Designing a minibinder for the digoxigenin ferredoxin subunit of Cesiribacter

Target, digoxigenin ferredoxin subunit (possibly one domain of it): MLPTKKIRIFASLEEAAKAVPAGTLRKLRIGETLLCLAHTPQGFMAMADTCPHQQASLSGGVLDVRLQVVCPFHHYRYSLHTGEEASRRTAPVQTYVVESSEEGVFVHLPQKK
Starting binder, a 68-residue minibinder: QRRYRRIFSPIRPVGDDGRFLLIYATRERDGDREYPPITELFVEPSRAAAERREREPDAALAALNAAA

Structure prediction before any mutation:
């Protein structure tokens, strides 16, 4: 297991909510890493932005009430909690830990050795 | 003549670790919308990296303008 590094993506929750309104998805690029960032009722959550089915951008889709990201091309659904497709038709999407506090919003990314 | 343009937010630091936030948005038409949707967020390791991102050619945008 590789260690992770905490990357600040917003300096405050207020700034985060302006950039990513509640119920929306955004494409987030940190260096070479491309993420789908979701603003859910449970807080900010993230997964890899590339749909395993046909490589569509998941952030171009929608967030459903079950906290699944619905891919825009063929409407495959991926859990923000586990990354698994609802009918297990594809490989799961990598999920990432996102922390929110008074200090800002942080994404945990794996470090390379 | 109708043209699509990129609009970026001002480059800002994201707290104390030297990274910068750059918001990329695509206007549908030059000047006829007040605020296009935000399409991509960039967190860059330096102001210079963010400025480079802002200057990079956008092949998708160029294709839209060529078709218009």
């Amino acid at each position: 297991m590789l260690p992770t590094k905490k990357i600040r993506i917003f300096a405050s929750l207020e700034e985060a909510a302006k950039a990513v309104p509640a119920g929306t998805l955004r494409k987030l690029r940190i260096g070479e890493t491309l993420l789908c960032l979701a603003h859910t009722p449970q807080g900010f959550m993230a997964m890899a932005d590339t749909c395993p089915h046909q490589q569509a951008s998941l952030s171009g889709g929608v967030l459903d009430v079950r906290l699944q990201v619905v891919c825009p091309f063929h409407h495959y659904r991926y859990s923000l909690h586990t990354g698994e497709e609802a009918s297990r038709r594809t490989a799961p999407v990598q999920t990432y830990v996102v922390e929110s506090s008074e200090e800002g919003v942080f994404v945990h990314l794996p470090q390379k050795k | 003549q109708r043209r699509y343009r990129r609009i970026f937010s001002p480059i800002r630091p994201v707290g104390d670790d030297g990274r910068f936030l750059l918001i990329y948005a695509t206007r549908e038409r030059d000047g006829d919308r007040e605020y296009p949707p935000i399409t991509e967020l960039f967190v860059e390791p330096s102001r210079a990296a963010a400025e480079r991102r802002e200057r990079e050619p956008d092949a998708a945008l160029a294709a839209l303008n060529a078709a218009a």

The structures here are computer predictions, and so are the verdicts on binding, which rest on how good each predicted interface looks; nothing was measured.

The starting binder meets the target mostly through its third strand. There, Ile38, Glu40, Leu41, Phe42 and Val43 lie along a target strand that includes Arg26, Lys27, Leu28, Arg29 and Ile30. The backbone of the binder's Leu41 hydrogen-bonds with the target's Lys27 and Arg29, and that of Val43 with Arg29. A second patch forms where the binder's Val14, in a loop, rests on the target's Arg8, Ile9 and Phe10. The site mixes greasy residues with many positive charges. Two of the binder's own arginines sit near like charges: Arg19 by the target's Lys5, and Arg53 by its Arg29.

Each round below tries one or more substitutions on the best design so far.

Round 1. Q: Ile23 lies on the binder's second strand and makes no steady contact with the target. How is the predicted favourability of binding affected by I23D?
A: It goes down, by a large margin, so the starting design remains the best so far. The predicted complex is too uncertain to show what Asp23 would touch. As Ile23 had no steady contact to lose, the contacts don't explain the drop.

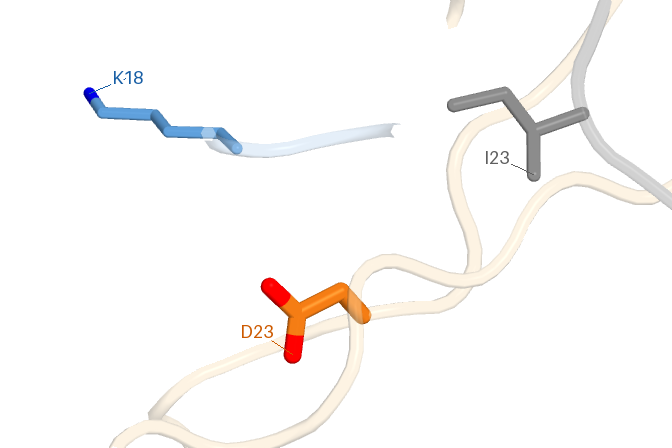
Close-up of I23D laid onto the earlier design's pose, with the old side chain in gray, the new one in orange and the target's Lys18 in blue. Dashes in these pictures mark polar contacts in a single prediction; the text goes by what most predictions agree on, which may be fewer bonds.

Round 2. Q: Ile38 starts the binder's third strand and rests against the target's Ala19 and Arg26. What is predicted to happen to binding if we go with I38K?
A: Nothing much; it is roughly unchanged, and the best design so far keeps its isoleucine. Lys38 makes no steady contact with the target. Giving up the old packing at so little predicted cost suggests that Ile38 was adding little here.

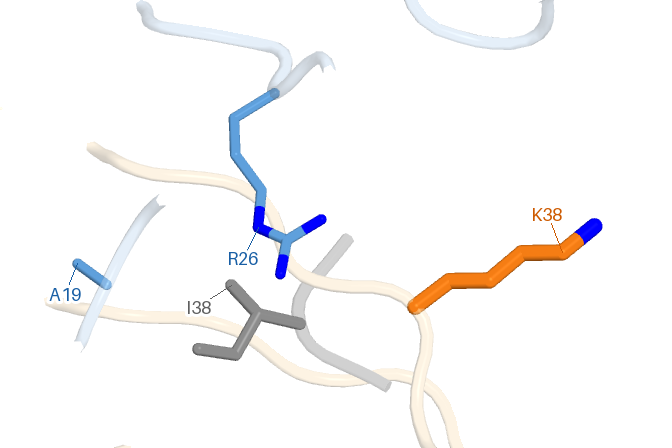
Close-up of I38K beside the target's Ala19 and Arg26.

Round 3. Q: Tyr35 sits in a binder loop, with no lasting contact to the target. Is the Y35F variant predicted to be worse at binding the target than the best design so far?
A: No, it comes out about equal, and the tyrosine stays. Phe35 doesn't reach the target either. The substitution removes only a hydroxyl, and the likely reading is that this hydroxyl plays no part in the interface.

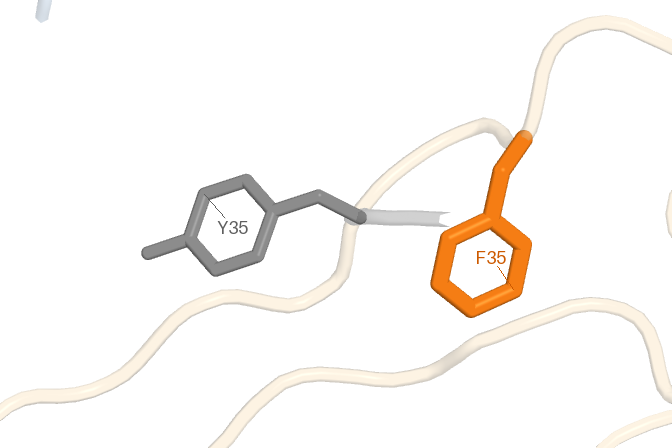
Close-up of Y35F, with the old binder laid onto the new pose and no target residue close enough to be drawn.

Round 4. Q: Three binder residues change together. Arg19, in a loop, is near the like charge of the target's Lys5; Ile38 packs against Ala19 and Arg26; Arg53, on the helix, is near the like charge of Arg29. What consequence does R19I + I38Q + R53N have for the predicted binding of the binder to the target?
A: Binding is expected to become weaker, and the best design so far is kept. No trustworthy arrangement emerges for the three new side chains. Two positive charges leave a positively charged neighbourhood without any predicted benefit, but the trio can't be split to say which substitution does the harm.

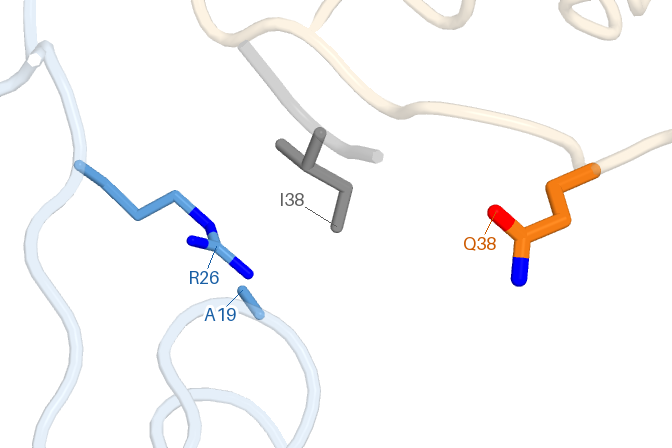
Close-up of I38Q, one of the three substitutions, laid onto the earlier design's pose near the target's Ala19 and Arg26.

Round 5. Q: Arg53 of the binder's helix sits close to the target's Arg29, positive beside positive. How is the predicted favourability of binding affected by R53E?
A: It goes down, and steeply; Arg53 stays. The model can't place Glu53 reliably. On charge alone, a glutamate near Arg29 ought to suit the site, so the contacts leave this result unexplained.

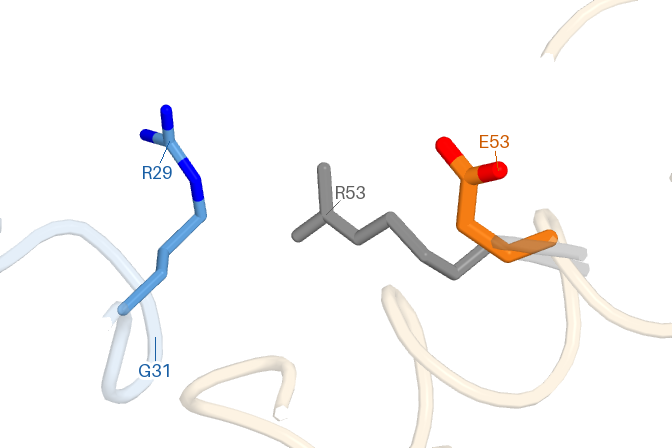
Close-up of R53E laid onto the earlier design's pose, with the target's Arg29 and Gly31.

Round 6. Q: Glu40, on the binder's third strand, packs against the target's Lys27 and forms a salt bridge with its Arg29. What is predicted to happen to binding if we go with E40D?
A: Binding gets much weaker, so the glutamate is retained. The contacts of Asp40 can't be read with any confidence. Aspartate carries the same charge on a shorter side chain, which suggests that reach matters here as well as charge.

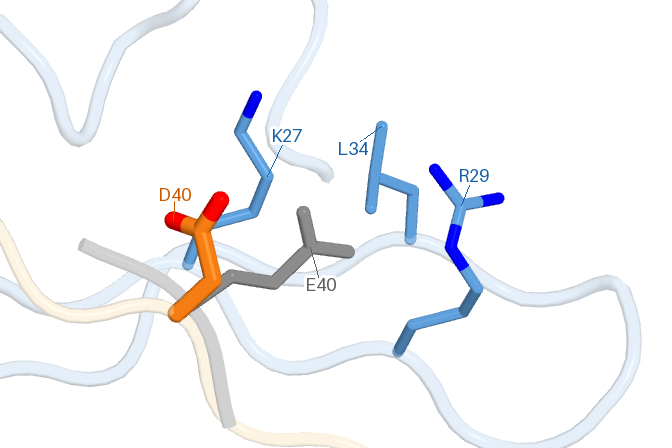
Close-up of E40D near the target's Lys27, Arg29 and Leu34.

Round 7. Q: Arg53 is still near the target's Arg29. Is the R53K variant predicted to be worse at binding the target than the best design so far?
A: Yes, it is worse, though not drastically, and Arg53 is kept. Lys53 finds no stable partner on the target. Since lysine keeps the positive charge, charge alone probably doesn't account for what the arginine offers.

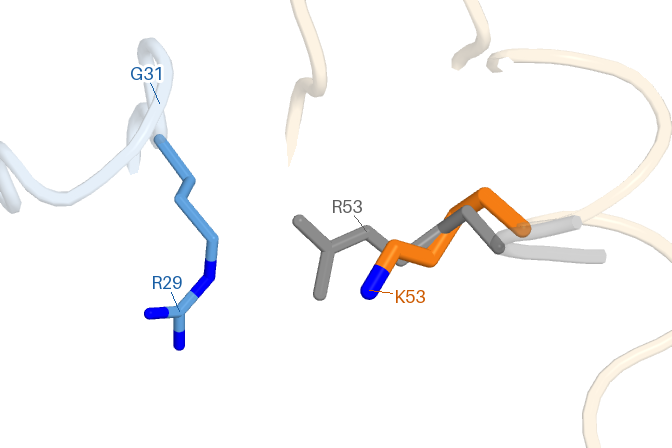
Close-up of R53K with the target's Arg29 and Gly31.

Round 8. Q: Leu41, in the middle of the binder's third strand, packs on the target's Arg26 and Leu28, while its backbone hydrogen-bonds with Lys27 and Arg29. What consequence does L41Q have for the predicted binding of the binder to the target?
A: Binding becomes far weaker, and the leucine remains. The new complex is not predicted clearly enough to list contacts for Gln41. A polar side chain is probably a poor replacement for a greasy one facing the target's Leu28.

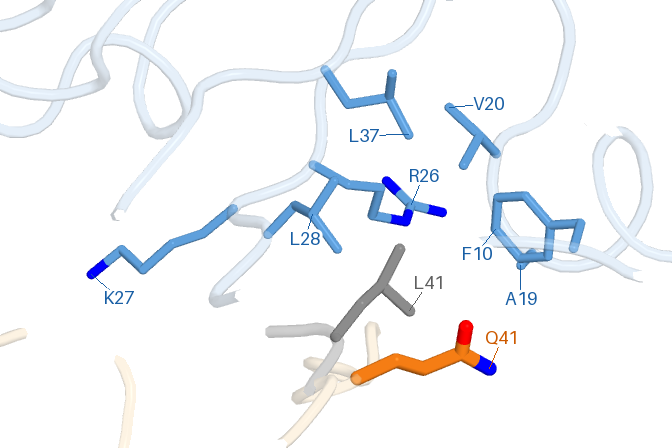
Close-up of L41Q laid onto the earlier design's pose, surrounded by the target's Phe10, Ala19, Val20, Arg26, Lys27, Leu28 and Leu37.

Round 9. Q: Another trio: in a binder loop, Arg12 makes only a glancing contact with the target's Glu15 and Asp16 has no steady contact, while Arg53 on the helix is near the target's Arg29. How is the predicted favourability of binding affected by R12K + D16E + R53S?
A: It goes down a long way, and none of the three is carried forward. The new side chains have no dependable placement. K12 and E16 preserve charge, whereas S53 discards it at a position where R53E and R53K also did worse, so S53 may contribute, but this round can't isolate it.

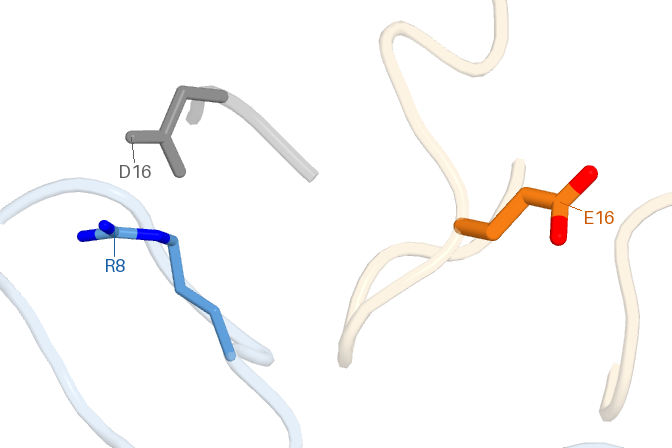
Close-up of D16E, one of the three substitutions, laid onto the earlier design's pose near the target's Arg8.

Round 10. Q: Val43, on the binder's third strand, packs on the target's Ile9 and Ile30, and its backbone hydrogen-bonds with Arg29. What is predicted to happen to binding if we go with V43Y?
A: Binding gets much weaker, and the valine stays. How Tyr43 would sit is unclear from the model. Tyrosine is far larger than valine, and the likely problem is a lack of room between the two isoleucines.

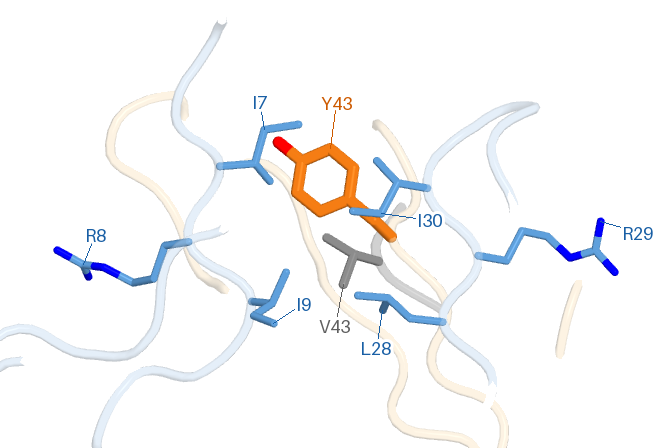
Close-up of V43Y with the target's Ile7, Arg8, Ile9, Leu28, Arg29 and Ile30.

Round 11. Q: Gly15, in a binder loop, just brushes the target's Arg8 and Ala11. Is the G15Q variant predicted to be worse at binding the target than the best design so far?
A: Yes, it is worse, and the glycine is kept. Gln15 has no reliable predicted position. Glycine has no side chain beyond a hydrogen, so the added bulk next to Arg8 and Ala11 may be what hurts.

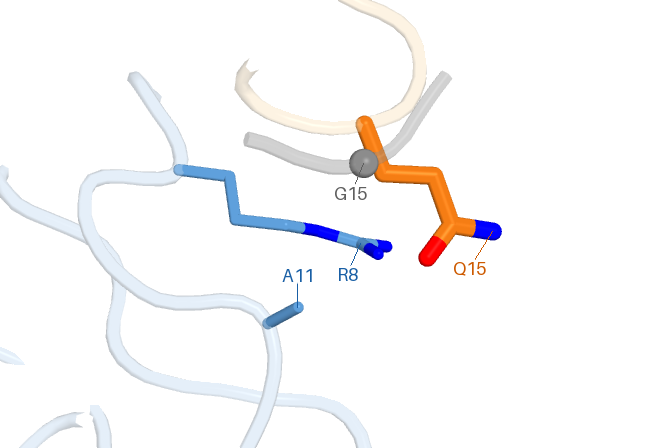
Close-up of G15Q beside the target's Arg8 and Ala11.

Round 12. Q: On the binder's third strand, Thr39 lightly touches the target's Lys27, and Val43 packs on Ile9 and Ile30 with its backbone hydrogen-bonded to Arg29; on the helix, Arg53 is near Arg29. What consequence does T39D + V43T + R53D have for the predicted binding of the binder to the target?
A: Binding becomes far weaker, and the best design so far is unchanged. The prediction gives no firm contacts for the new residues. Two added negative charges near Lys27 and Arg29 don't rescue the variant, and the blame can't be divided among the three.

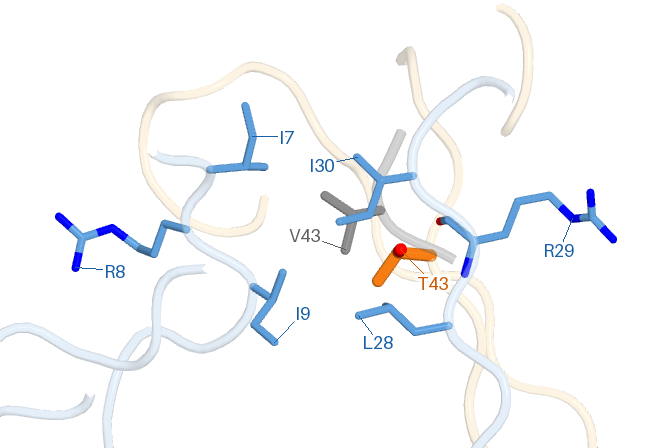
Close-up of V43T, one of the three substitutions, laid onto the earlier design's pose with the target's Ile7, Arg8, Ile9, Leu28, Arg29 and Ile30.

Round 13. Q: Thr26, on the binder's second strand, and Pro57, on its helix, have no steady contact with the target, while Ile38 packs on Ala19 and Arg26. How is the predicted favourability of binding affected by T26I + I38E + P57L?
A: It goes up, by a large margin, and this triple variant becomes the best design so far. Yet Ile26, Glu38 and Leu57 all lack a steady contact with the target. Direct contacts therefore don't explain the gain, and nothing here separates the three substitutions.

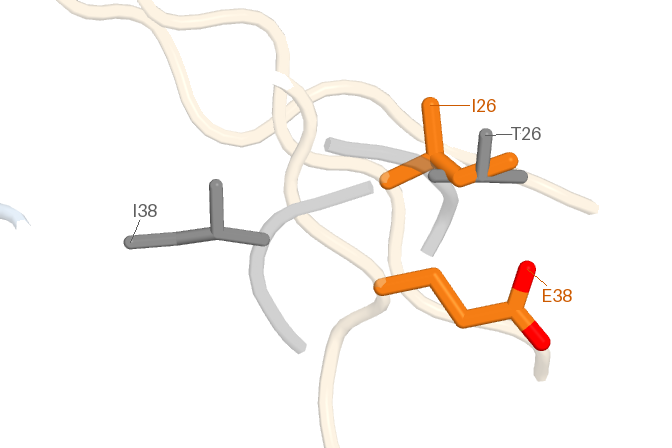
Close-up of T26I and I38E, with the old binder laid onto the new pose and no target residue close enough to be drawn.

Round 14. Q: In the design now carrying Ile26, Glu38 and Leu57, Ile23 lightly touches the target's Ala19. What is predicted to happen to binding if we go with I23D?
A: It improves, and the variant becomes the best design so far. Asp23 forms a salt bridge with the target's Arg26, and the binder's Thr39 gains a hydrogen bond to the same arginine. Pairing opposite charges is the likely benefit. The same substitution did far worse in round 1, so its effect depends on the surrounding design.

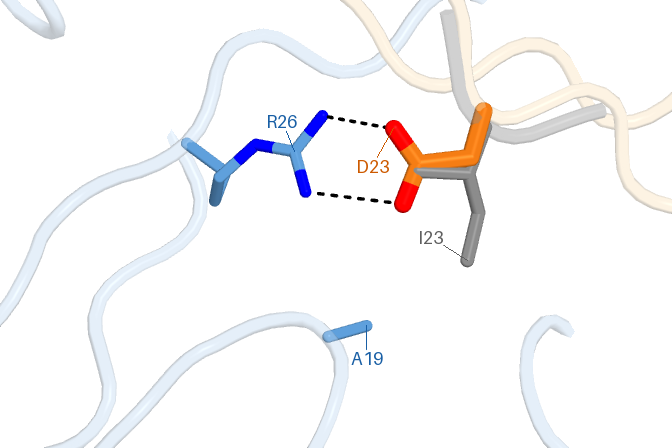
Close-up of I23D with the target's Ala19 and Arg26.

Round 15. Q: Phe42, on the binder's third strand, packs against the target's Arg29. Is the F42Y variant predicted to be worse at binding the target than the best design so far?
A: Yes, it is far worse, so Phe42 is kept. Tyr42 still packs on Arg29, which means the listed contacts don't account for the loss. The only chemical difference is an added hydroxyl, and this position seems not to tolerate it.

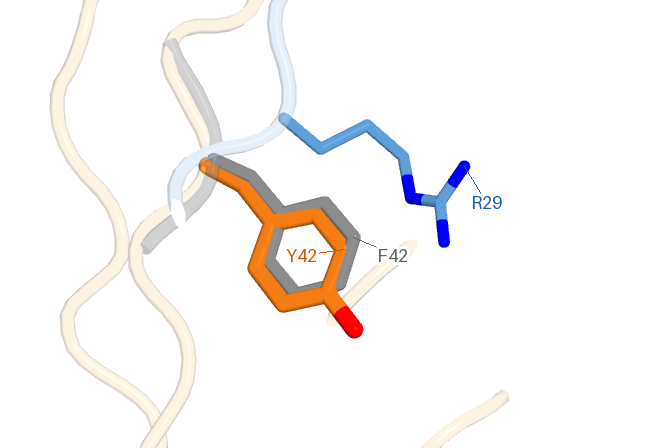
Close-up of F42Y against the target's Arg29.

Round 16. Q: Val43 now packs on the target's Ile9, with its backbone still hydrogen-bonded to Arg29. What consequence does V43K have for the predicted binding of the binder to the target?
A: Binding becomes much weaker, and the valine stays. No dependable pose shows where Lys43 would go. A long, charged side chain is probably a bad match for greasy Ile9.

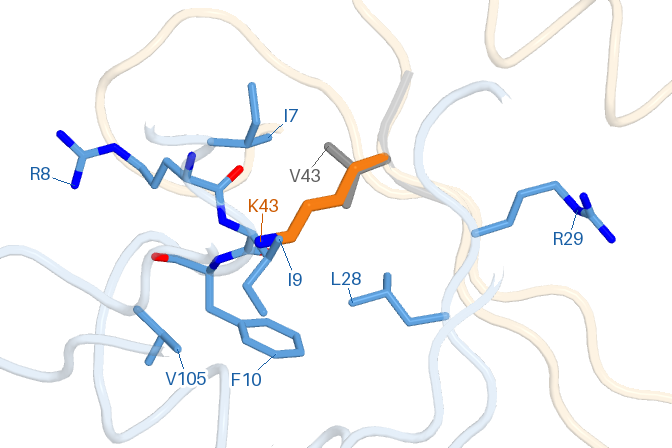
Close-up of V43K laid onto the earlier design's pose with the target's Ile7, Arg8, Ile9, Phe10, Leu28, Arg29 and Val105.

The best design overall is the one from round 14, which differs from the start by I23D + T26I + I38E + P57L. It is predicted to bind far better than the starting binder.

Final binder: QRRYRRIFSPIRPVGDDGRFLLDYAIRERDGDREYPPETELFVEPSRAAAERRERELDAALAALNAAA

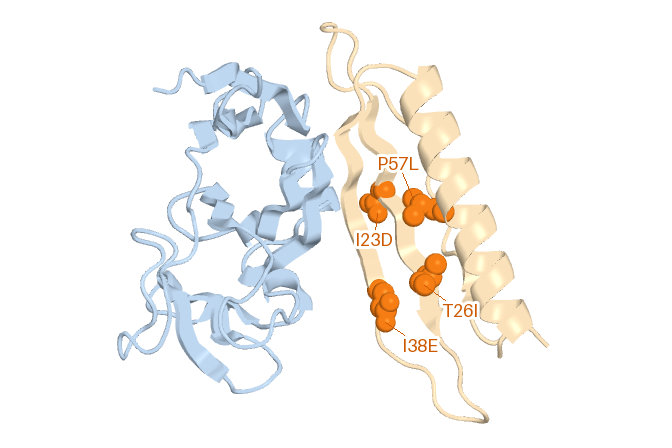
The whole final complex, with the target in pale blue, the binder in pale orange and the side chains that differ from the start as orange spheres.

What does this target want from a binder? The predictions favor a third strand that runs along the target's Arg26 to Ile30 and keeps its side chains closely matched to their neighbours. Position 40 wants a glutamate, long enough to pack on Lys27 and pair with Arg29; the shorter aspartate does far worse. Position 41 wants a greasy leucine against Arg26 and Leu28, not a polar glutamine. Position 42 wants phenylalanine on Arg29, and even tyrosine is costly. Position 43 wants a small, greasy valine by Ile9: tyrosine and lysine both fail there in the predictions, and threonine appears only in a losing trio.

Around that strand, the target's positive charges offer openings for acids. In the final model, the binder's Asp23 pairs with Arg26 and its Asp17 with Arg8. Negative charge is no cure-all, though: Asp23 helps only in the later background, and glutamate at position 53 is predicted to hurt badly. Arg53 is best left alone, since every round that replaces it does worse, even though its closeness to Arg29 gives no obvious reason why.

In the loops, Val14 covers Arg8, Ile9 and Phe10, and Gly15 is best kept free of a bulky side chain. Positions 35 and 38 look more forgiving: Y35F and I38K change little. The gain from T26I + I38E + P57L is large but shared, so it is safest to treat the three as a set until each has been tried alone.